# Fitting a nanobody to the flagellar secretion chaperone FliS

The surface this binder covers is a helical face of FliS, a flagellar secretion chaperone from Oceanospirillales, where acidic side chains lie among hydrophobic ones. The binder is a 113-residue nanobody (VHH). Every structure and binding effect described here is a computational prediction, not a measurement.

Target sequence: MSTTPTDLYKSVEQDNEIPPHERVRMLLNTAITKLERAQQAHKEGDVVGRGELMGDVVTIIGFLQAALDKDQGGEIADNLDALYDYMTRRLGAFYLDQSLDSLVEVGKLLEDMREAWDGVAEQMKDQ

Starting nanobody: DVQLQASGGGSVQAGGSLRLSCVASQNIDTFWVMGWYRQVPGSQRERVALIVRDDPDYAGSVEGRFTISRDNAKNSIYLQMNNLKPEDSAVYYCRAFKWGSYWGQGTQVTVSS

Structure prediction before any mutation:
């Protein structure tokens, strides 16, 4: 049951019935799940599994960042771009120090973004 | 509601320095991004510097001259502006971002030649 980030992105992008905000939620959920699994893999000493899961998370963050409309998105796009850059750099620091702090921090940011995104989706339903 | 109070603007000669401060009404750890923008009359606001946690990002025109920083204990961010140039003259606004945006009132910076 392994889905690569590229396959996920293509399936979400090609499904015209998936609303744009739901596409972002699906990517966030996938990244959160893979990052949790990477933390567990690290605790179990599964270096290869952790590396693959972390690589998938970096790829998903890259898709989210690439989808930003910097020409039309203004300050919001600028701020999200900086946030995604931070996440990628923070995950890269793990390869240098092997500290779970890097993975935990990025996980919390992704969860916080999902929670905020869920709030926007709920408001759209009420409208 | 989040309130941001910017201060520290003023007039200085080219080559001088100023330090801007922005104090938030709540814990700044709750925001994803904070930063500074500036605006000259008749132009759009432009990004000057952003900070995510302790990781800054600068516009190319100010890199090497400006430093953004934060102090969580004081719920504040700062912009140290060195080697100021006349083209840095603008109204400077601080911003906090977590999906929504909160803007401070501007503080005027005027750099004379």
């Amino acid at each position: 049951m392994s889905t690569t980030p590229t396959d996920l992105y293509k399936s979400v992008e090609q499904d015209n019935e998936i609303p744009p905000h739901e596409r972002v939620r699906m990517l966030l959920n996938t990244a959160i799940t893979k990052l949790e699994r990477a933390q567990q893999a690290h605790k179990e000493g599964d270096v290869v599994g952790r590396g693959e899961l972390m690589g998938d998370v970096v790829t998903i963050i890259g898709f989210l960042q690439a989808a930003l409309d910097k020409d039309q998105g203004g300050e919001i796009a600028d701020n999200l771009d900086a946030l995604y850059d931070y996440m990628t750099r923070r995950l890269g620091a793990f390869y240098l120090d092997q500290s779970l702090d890097s993975l935990v921090e990025v996980g919390k940011l992704l969860e916080d973004m999902r929670e905020a995104w869920d709030g926007v989706a709920e408001q759209m339903k009420d409208q | 509601d989040v309130q941001l109070q910017a201060s520290g603007g003023g007039s200085v000669q080219a080559g001088g320095s100023l330090r801007l401060s922005c104090v938030a009404s709540q814990n700044i750890d709750t925001f994803w991004v904070m930063g500074w923008y500036r605006q000259v009359p008749g132009s759009q606001r432009e990004r000057v510097a952003l900070i995510v946690r302790d990781d800054p990002d600068y516009a190319g025109s100010v890199e090497g001259r400006f430093t953004i920083s934060r102090d969580n204990a004081k719920n504040s961010i700062y912009l140290q502006m060195n080697n100021l140039k006349p083209e840095d003259s603008a109204v400077y606004y601080c911003r906090a971002f977590k999906w929504g945006s909160y803007w401070g009132q501007g503080t005027q910076v005027t750099v004379s030649s």

Residues are numbered sequentially along each chain, not by an antibody scheme. All mutations are in the binder. Each variant is built on and compared with the template, meaning the best design so far.

## V52→L

Problem: Label the V52→L variant as a predicted gain, loss, or neutral change in binding.

Solution: A large predicted loss. In the template, V52 of CDR2 rests against target A82, L83 and Y86. With leucine, the nanobody has no reliable modelled placement. Leucine is also hydrophobic but reaches farther, which suggests that space here is limited.

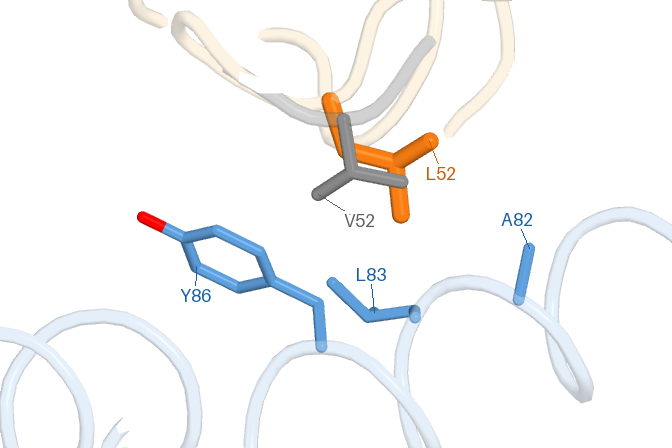
V52→L beside target A82, L83 and Y86, with the old side chain in gray, the new one in orange and target residues in blue. Only one of the repeated predictions is pictured each time, with dashes for its possible hydrogen bonds; the description keeps to bonds found in a majority of the models.

## D57→K

Problem: Should I expect D57→K to boost binding?

Solution: Yes, a boost is predicted. D57 in CDR2 has no lasting contact with the target, whereas lysine lies against target A82 and forms a salt bridge with D85. Binder R45 also gains a salt bridge to target E75. Placing a positive charge beside an acidic patch probably outweighs the lysine's closeness to the positive target R89. This variant becomes the template.

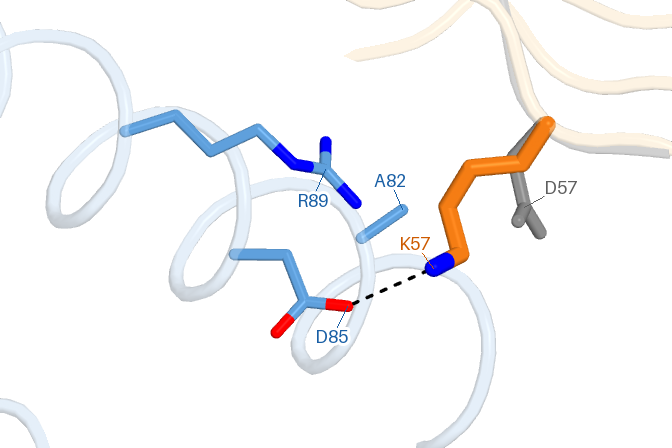
D57→K with target A82, D85 and R89.

## V52→M

Problem: Does the V52→M variant enhance modelled binding to the target?

Solution: No, it sharply reduces predicted binding. Valine's fit against target A82, L83 and Y86 gives way to an uncertain pose. Methionine is flexible and unbranched, but that apparently does not make up for its extra length.

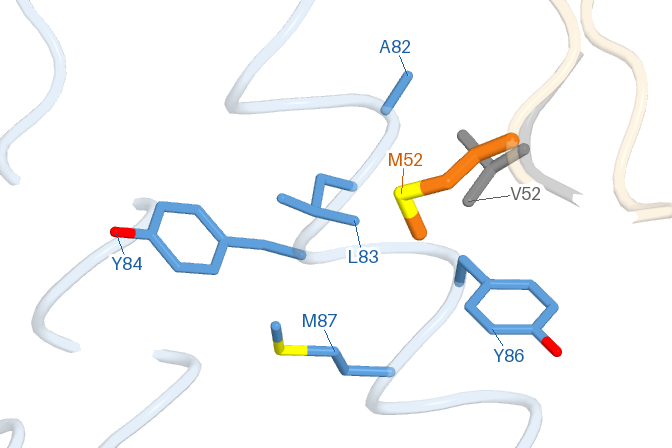
V52→M laid onto the template's pose, with target A82, L83, Y86 and M87.

## V33→Q

Problem: Does V33→Q do anything to predicted binding at all?

Solution: Yes, it is predicted to weaken it greatly. V33 in CDR1 sits against target N79. Glutamine could in principle hydrogen-bond to that asparagine, but no dependable complex emerges. A longer, polar side chain may be hard to accommodate where the compact valine sits.

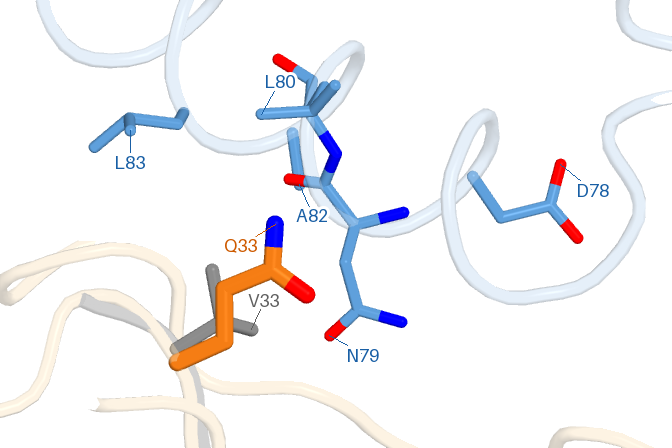
V33→Q laid onto the template's pose, with target D78, N79, A82 and L83.

## V52→Y

Problem: Classify the predicted effect of V52→Y on interface affinity: enhancing, neutral, or detrimental?

Solution: Strongly detrimental in the prediction. The variant finds no convincing position on FliS. Although tyrosine might seem a natural partner for target Y86, its ring probably cannot enter the space valine occupies beside A82 and L83.

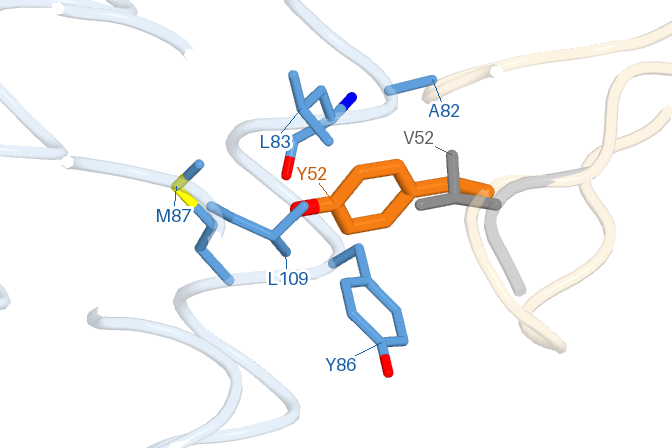
V52→Y laid onto the template's pose, with target A82, L83, Y86 and L109.

## F97→P

Problem: Label the F97→P variant as gain, loss, or neutral with respect to computed binding.

Solution: A large computed loss. F97 in CDR3 covers target I76, N79 and L80, and with proline the binding mode becomes unclear. Proline removes the broad aromatic surface and restricts the backbone, so it may harm both the packing and the loop's shape.

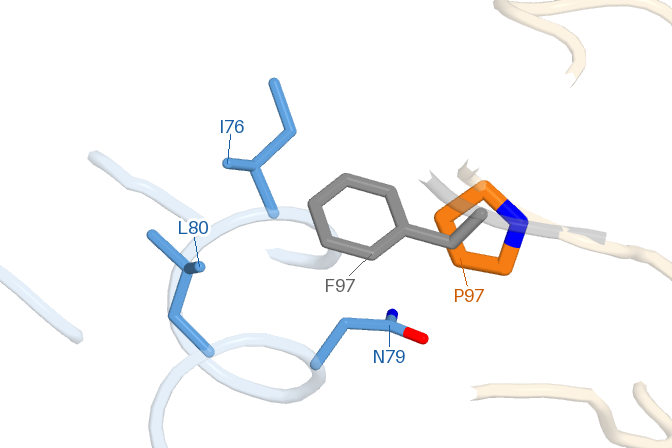
F97→P laid onto the template's pose, with target I76, N79 and L80.

## L50→Q + V52→T + D55→L

Problem: Should I expect L50→Q + V52→T + D55→L to boost binding?

Solution: No, expect a decline. Within CDR2, L50 touches target N79, while Q50 only grazes A82. T52 keeps valine's contacts with target L83 and Y86 but loses A82. L55 still lies against target Y86 and R89, without aspartate's salt bridge to R89. Elsewhere, binder Y37 loses its hold on target E75 and N79, and binder R45 loses its salt bridge.

No single mutation can be blamed. Still, the complex keeps a defined pose with threonine, which is about the size of valine.

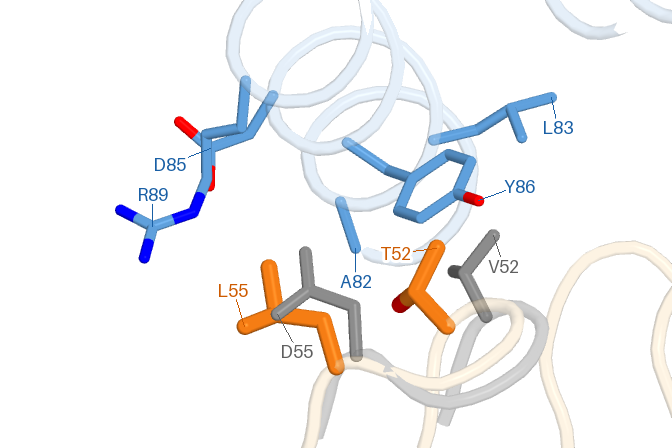
V52→T + D55→L with target A82, L83, D85, Y86 and R89.

## V52→K

Problem: Does the V52→K variant enhance the nanobody's predicted binding?

Solution: No, predicted binding falls steeply, and no trustworthy pose remains. Lysine puts a long, charged side chain where valine meets the largely nonpolar target A82, L83 and Y86. Burying that charge may add to the size problem suggested by leucine, methionine and tyrosine.

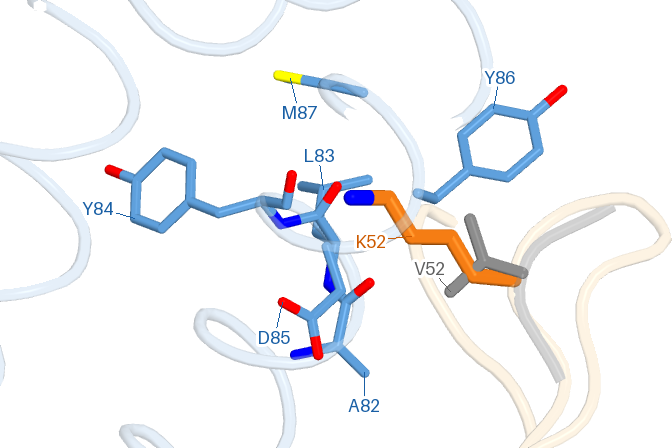
V52→K laid onto the template's pose, with target A82, L83, D85 and Y86.

## W99→G

Problem: Does W99→G do anything to binding in the prediction?

Solution: Yes, modelled binding is much weaker. In this template, W99 of CDR3 leans on target A116, W117 and V120. The glycine variant cannot be placed with confidence. Removing the whole side chain plausibly uncovers this hydrophobic patch and makes the loop more mobile.

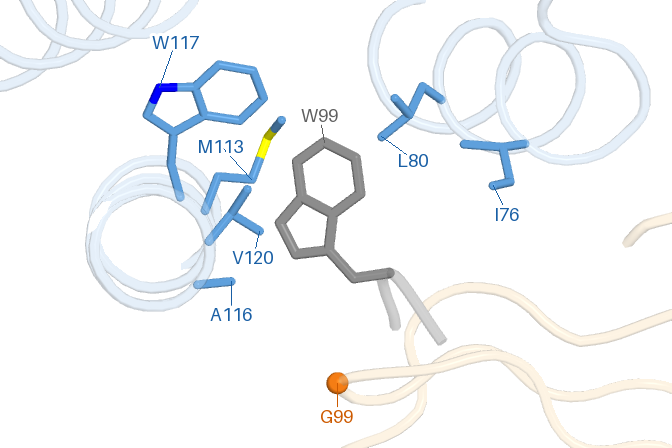
W99→G laid onto the template's pose, with target A116, W117 and V120.

## D55→M

Problem: Classify the expected effect of D55→M on affinity: enhancing, neutral, or detrimental?

Solution: Enhancing, as predicted here. D55 contacts target Y86 and forms a salt bridge with R89. Methionine gives up the bridge, stays against both residues and also reaches target D85. Binder K57 no longer sits close to the like charge of R89.

Broader packing and the removal of a negative charge near target D85 may be worth more than the bridge. Leucine here appears only alongside other mutations, so it does not settle whether any hydrophobic residue would serve. D55→M joins the template.

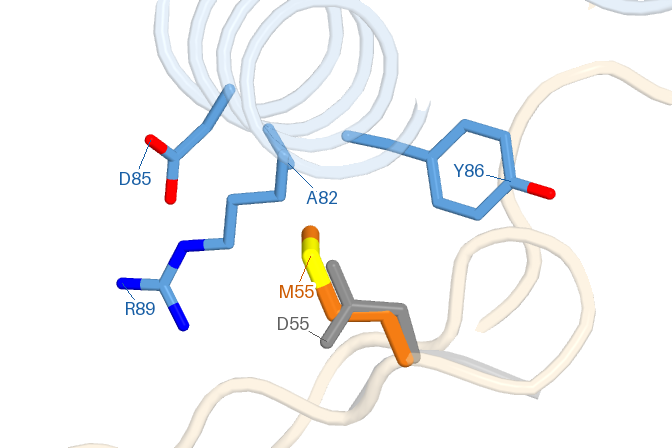
D55→M with target A82, D85, Y86 and R89.

## V52→I

Problem: Label V52→I as a gain, loss, or neutral change for modelled binding.

Solution: A large loss in modelled binding, again without a settled pose. Isoleucine keeps valine's branching and adds just one carbon. That so small an addition is disruptive suggests a very close fit against target A82, L83 and Y86.

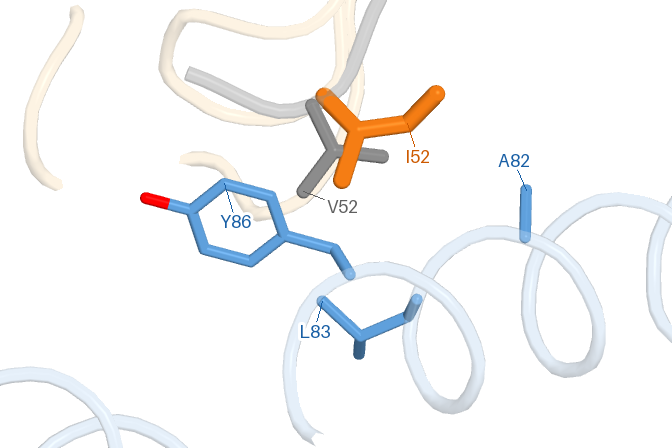
V52→I with target A82, L83 and Y86.

## R95→M + W99→V + G100→R

Problem: Should I expect R95→M + W99→V + G100→R to boost binding?

Solution: Yes, a boost is expected. In CDR3, R95 holds target E75 through a salt bridge and a backbone hydrogen bond, whereas M95 rests on N79. W99, now touching target A116 and V120, becomes a valine that touches only A116. Neither G100 nor R100 makes a steady target contact.

Target E75 finds other partners: binder S101 packs and hydrogen-bonds with it, and framework Y37 bonds to its backbone. Binder V33 loses contact with target N79. The rearrangement around E75 may explain the gain, but no mutation can take the credit alone. Position 99 evidently need not be tryptophan in this setting. All three mutations enter the template.

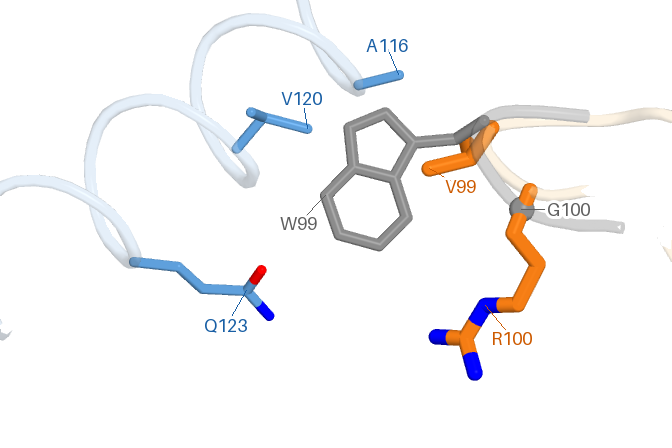
W99→V + G100→R with target A116, V120 and Q123.

## F97→L

Problem: Does the F97→L variant enhance computed binding to FliS?

Solution: No, it greatly reduces computed binding. With leucine in place of the ring that spans target I76, N79 and L80, the pose is unreliable. Hydrophobicity alone seems insufficient, and the flat shape of phenylalanine probably matters.

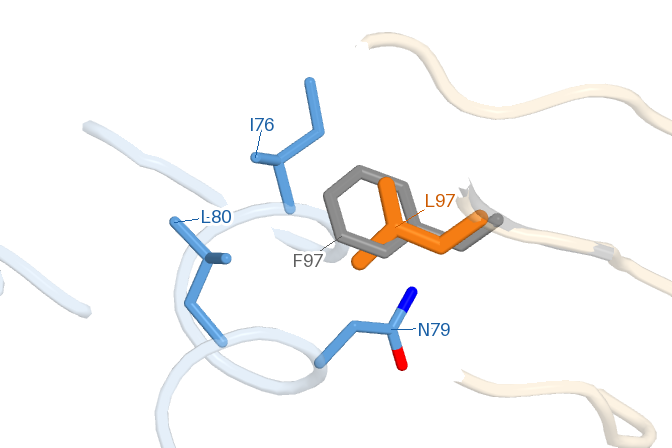
F97→L with target I76, N79 and L80.

## F97→Q

Problem: Does F97→Q change predicted binding at all?

Solution: Yes, it weakens predicted binding, though less than leucine or proline does. Glutamine stays against target I76 and N79 and hydrogen-bonds to N79 and the I76 backbone, but it loses L80. Binder W32 picks up target L80 and a hydrogen bond to D112, and binder V33 returns to N79.

Meanwhile, binder Y37 loses its bond to the target E75 backbone, binder R47 leaves target D78, and binder R53 loses its salt bridge to target E105. The new hydrogen bonds may preserve the pose without fully replacing the ring.

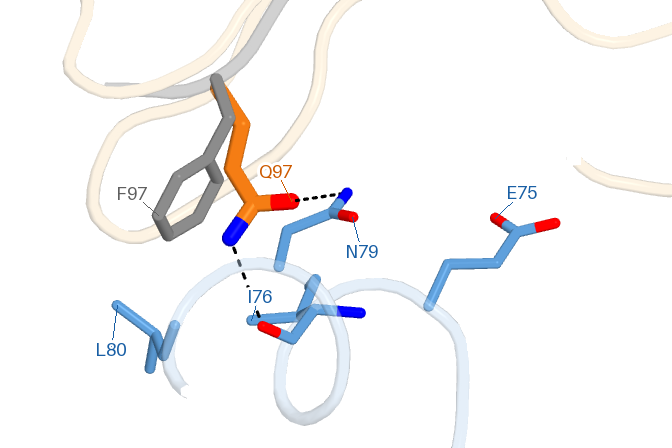
F97→Q with target E75, I76, N79 and L80.

## S101→T

Problem: Classify the computed effect of S101→T on affinity: enhancing, neutral, or detrimental?

Solution: Detrimental to computed affinity. S101 in CDR3 both touches and hydrogen-bonds to target E75. Threonine keeps the contact but loses the bond, although binder V33 regains target N79. The extra methyl group may turn the hydroxyl away from its partner.

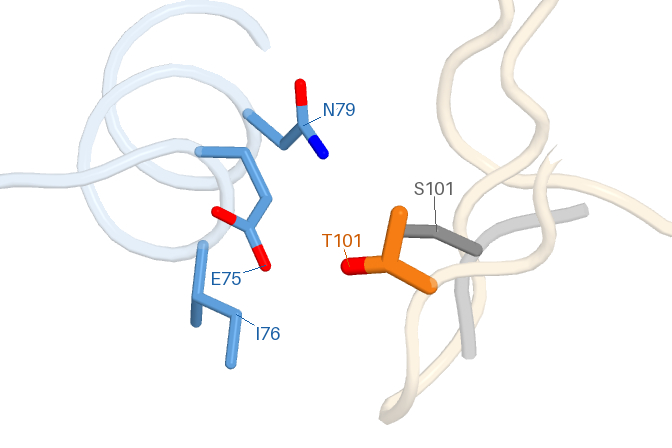
S101→T with target E75, I76 and N79.

## L50→W

Problem: Label the L50→W variant as gain, loss, or neutral with respect to predicted binding.

Solution: About neutral in the prediction. L50 now rests on target A82, which tryptophan only brushes. Binder W32 gains a hydrogen bond to target D112, and binder V33 regains N79. Against that, binder Y37 loses its contacts with target E75 and N79, and binder K57 moves near the like charge of target R89. These shifts may roughly cancel, and the template keeps leucine.

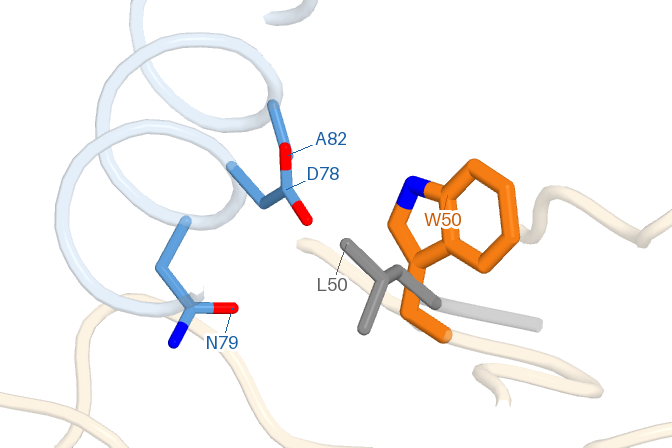
L50→W with target D78, N79 and A82.

## W32→K

Problem: Should I expect W32→K to boost binding?

Solution: No, expect a steep decline. W32 in CDR1 spreads over target L83, D112, M113 and A116. Lysine reaches only L83 and D112, and forms no salt bridge with the latter. Binder F97 loses target L80, and binder Y37 trades its hydrogen bonds with target E75 and N79 for one with D78. Binder V33 gains contact with target N79 and L83, but a thin, charged side chain apparently cannot replace the indole over this mostly hydrophobic patch.

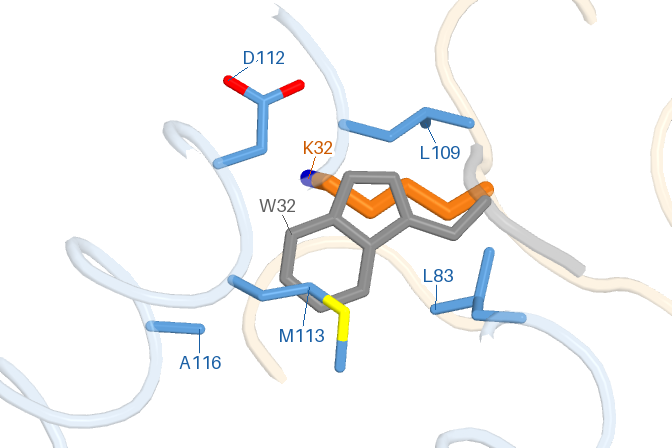
W32→K with target L83, D112, M113 and A116.

## What FliS wants from a binder

The best design carries D55→M + D57→K + R95→M + W99→V + G100→R. Its predicted binding is far better than that of the starting nanobody, and its interface is modelled with confidence.

Final nanobody: DVQLQASGGGSVQAGGSLRLSCVASQNIDTFWVMGWYRQVPGSQRERVALIVRDMPKYAGSVEGRFTISRDNAKNSIYLQMNNLKPEDSAVYYCMAFKVRSYWGQGTQVTVSS

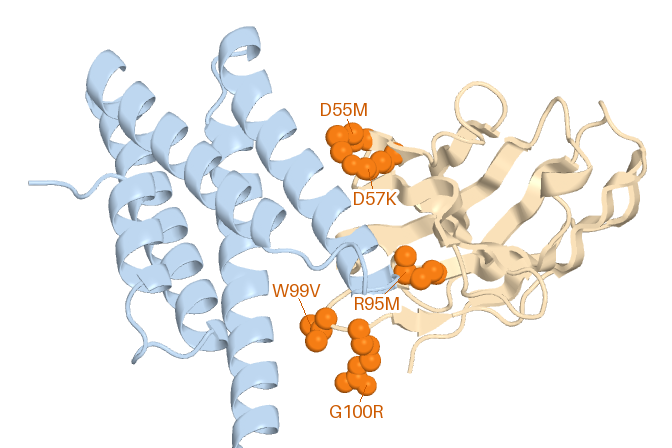
The whole final complex, with the target in pale blue, the binder in pale orange and the side chains that differ from the start as orange spheres.

The predictions favor a closely fitted hydrophobic center. Binder W32 supplies a large aromatic surface over target L83, M113 and A116, and binder F97 another over target I76, N79 and L80. Binder position 52 favors a small valine against target A82, L83 and Y86. Valine is also preferred to glutamine at 33, while 50 accepts leucine or tryptophan.

Around that center, the predictions favor partners for the target's acids. Binder K57 pairs with target D81 and D85, binder R53 pairs with target E105, and the hydroxyls of binder S101 and Y37 engage target E75. Methionine is preferred to aspartate at binder position 55, beside target D85, Y86 and R89. Binder M95, V99 and R100 are supported only as a set.

The changes the predictions disfavor are enlarging V52, replacing the aromatic rings at 32 or 97, stripping position 99 down to glycine, and adding bulk to S101.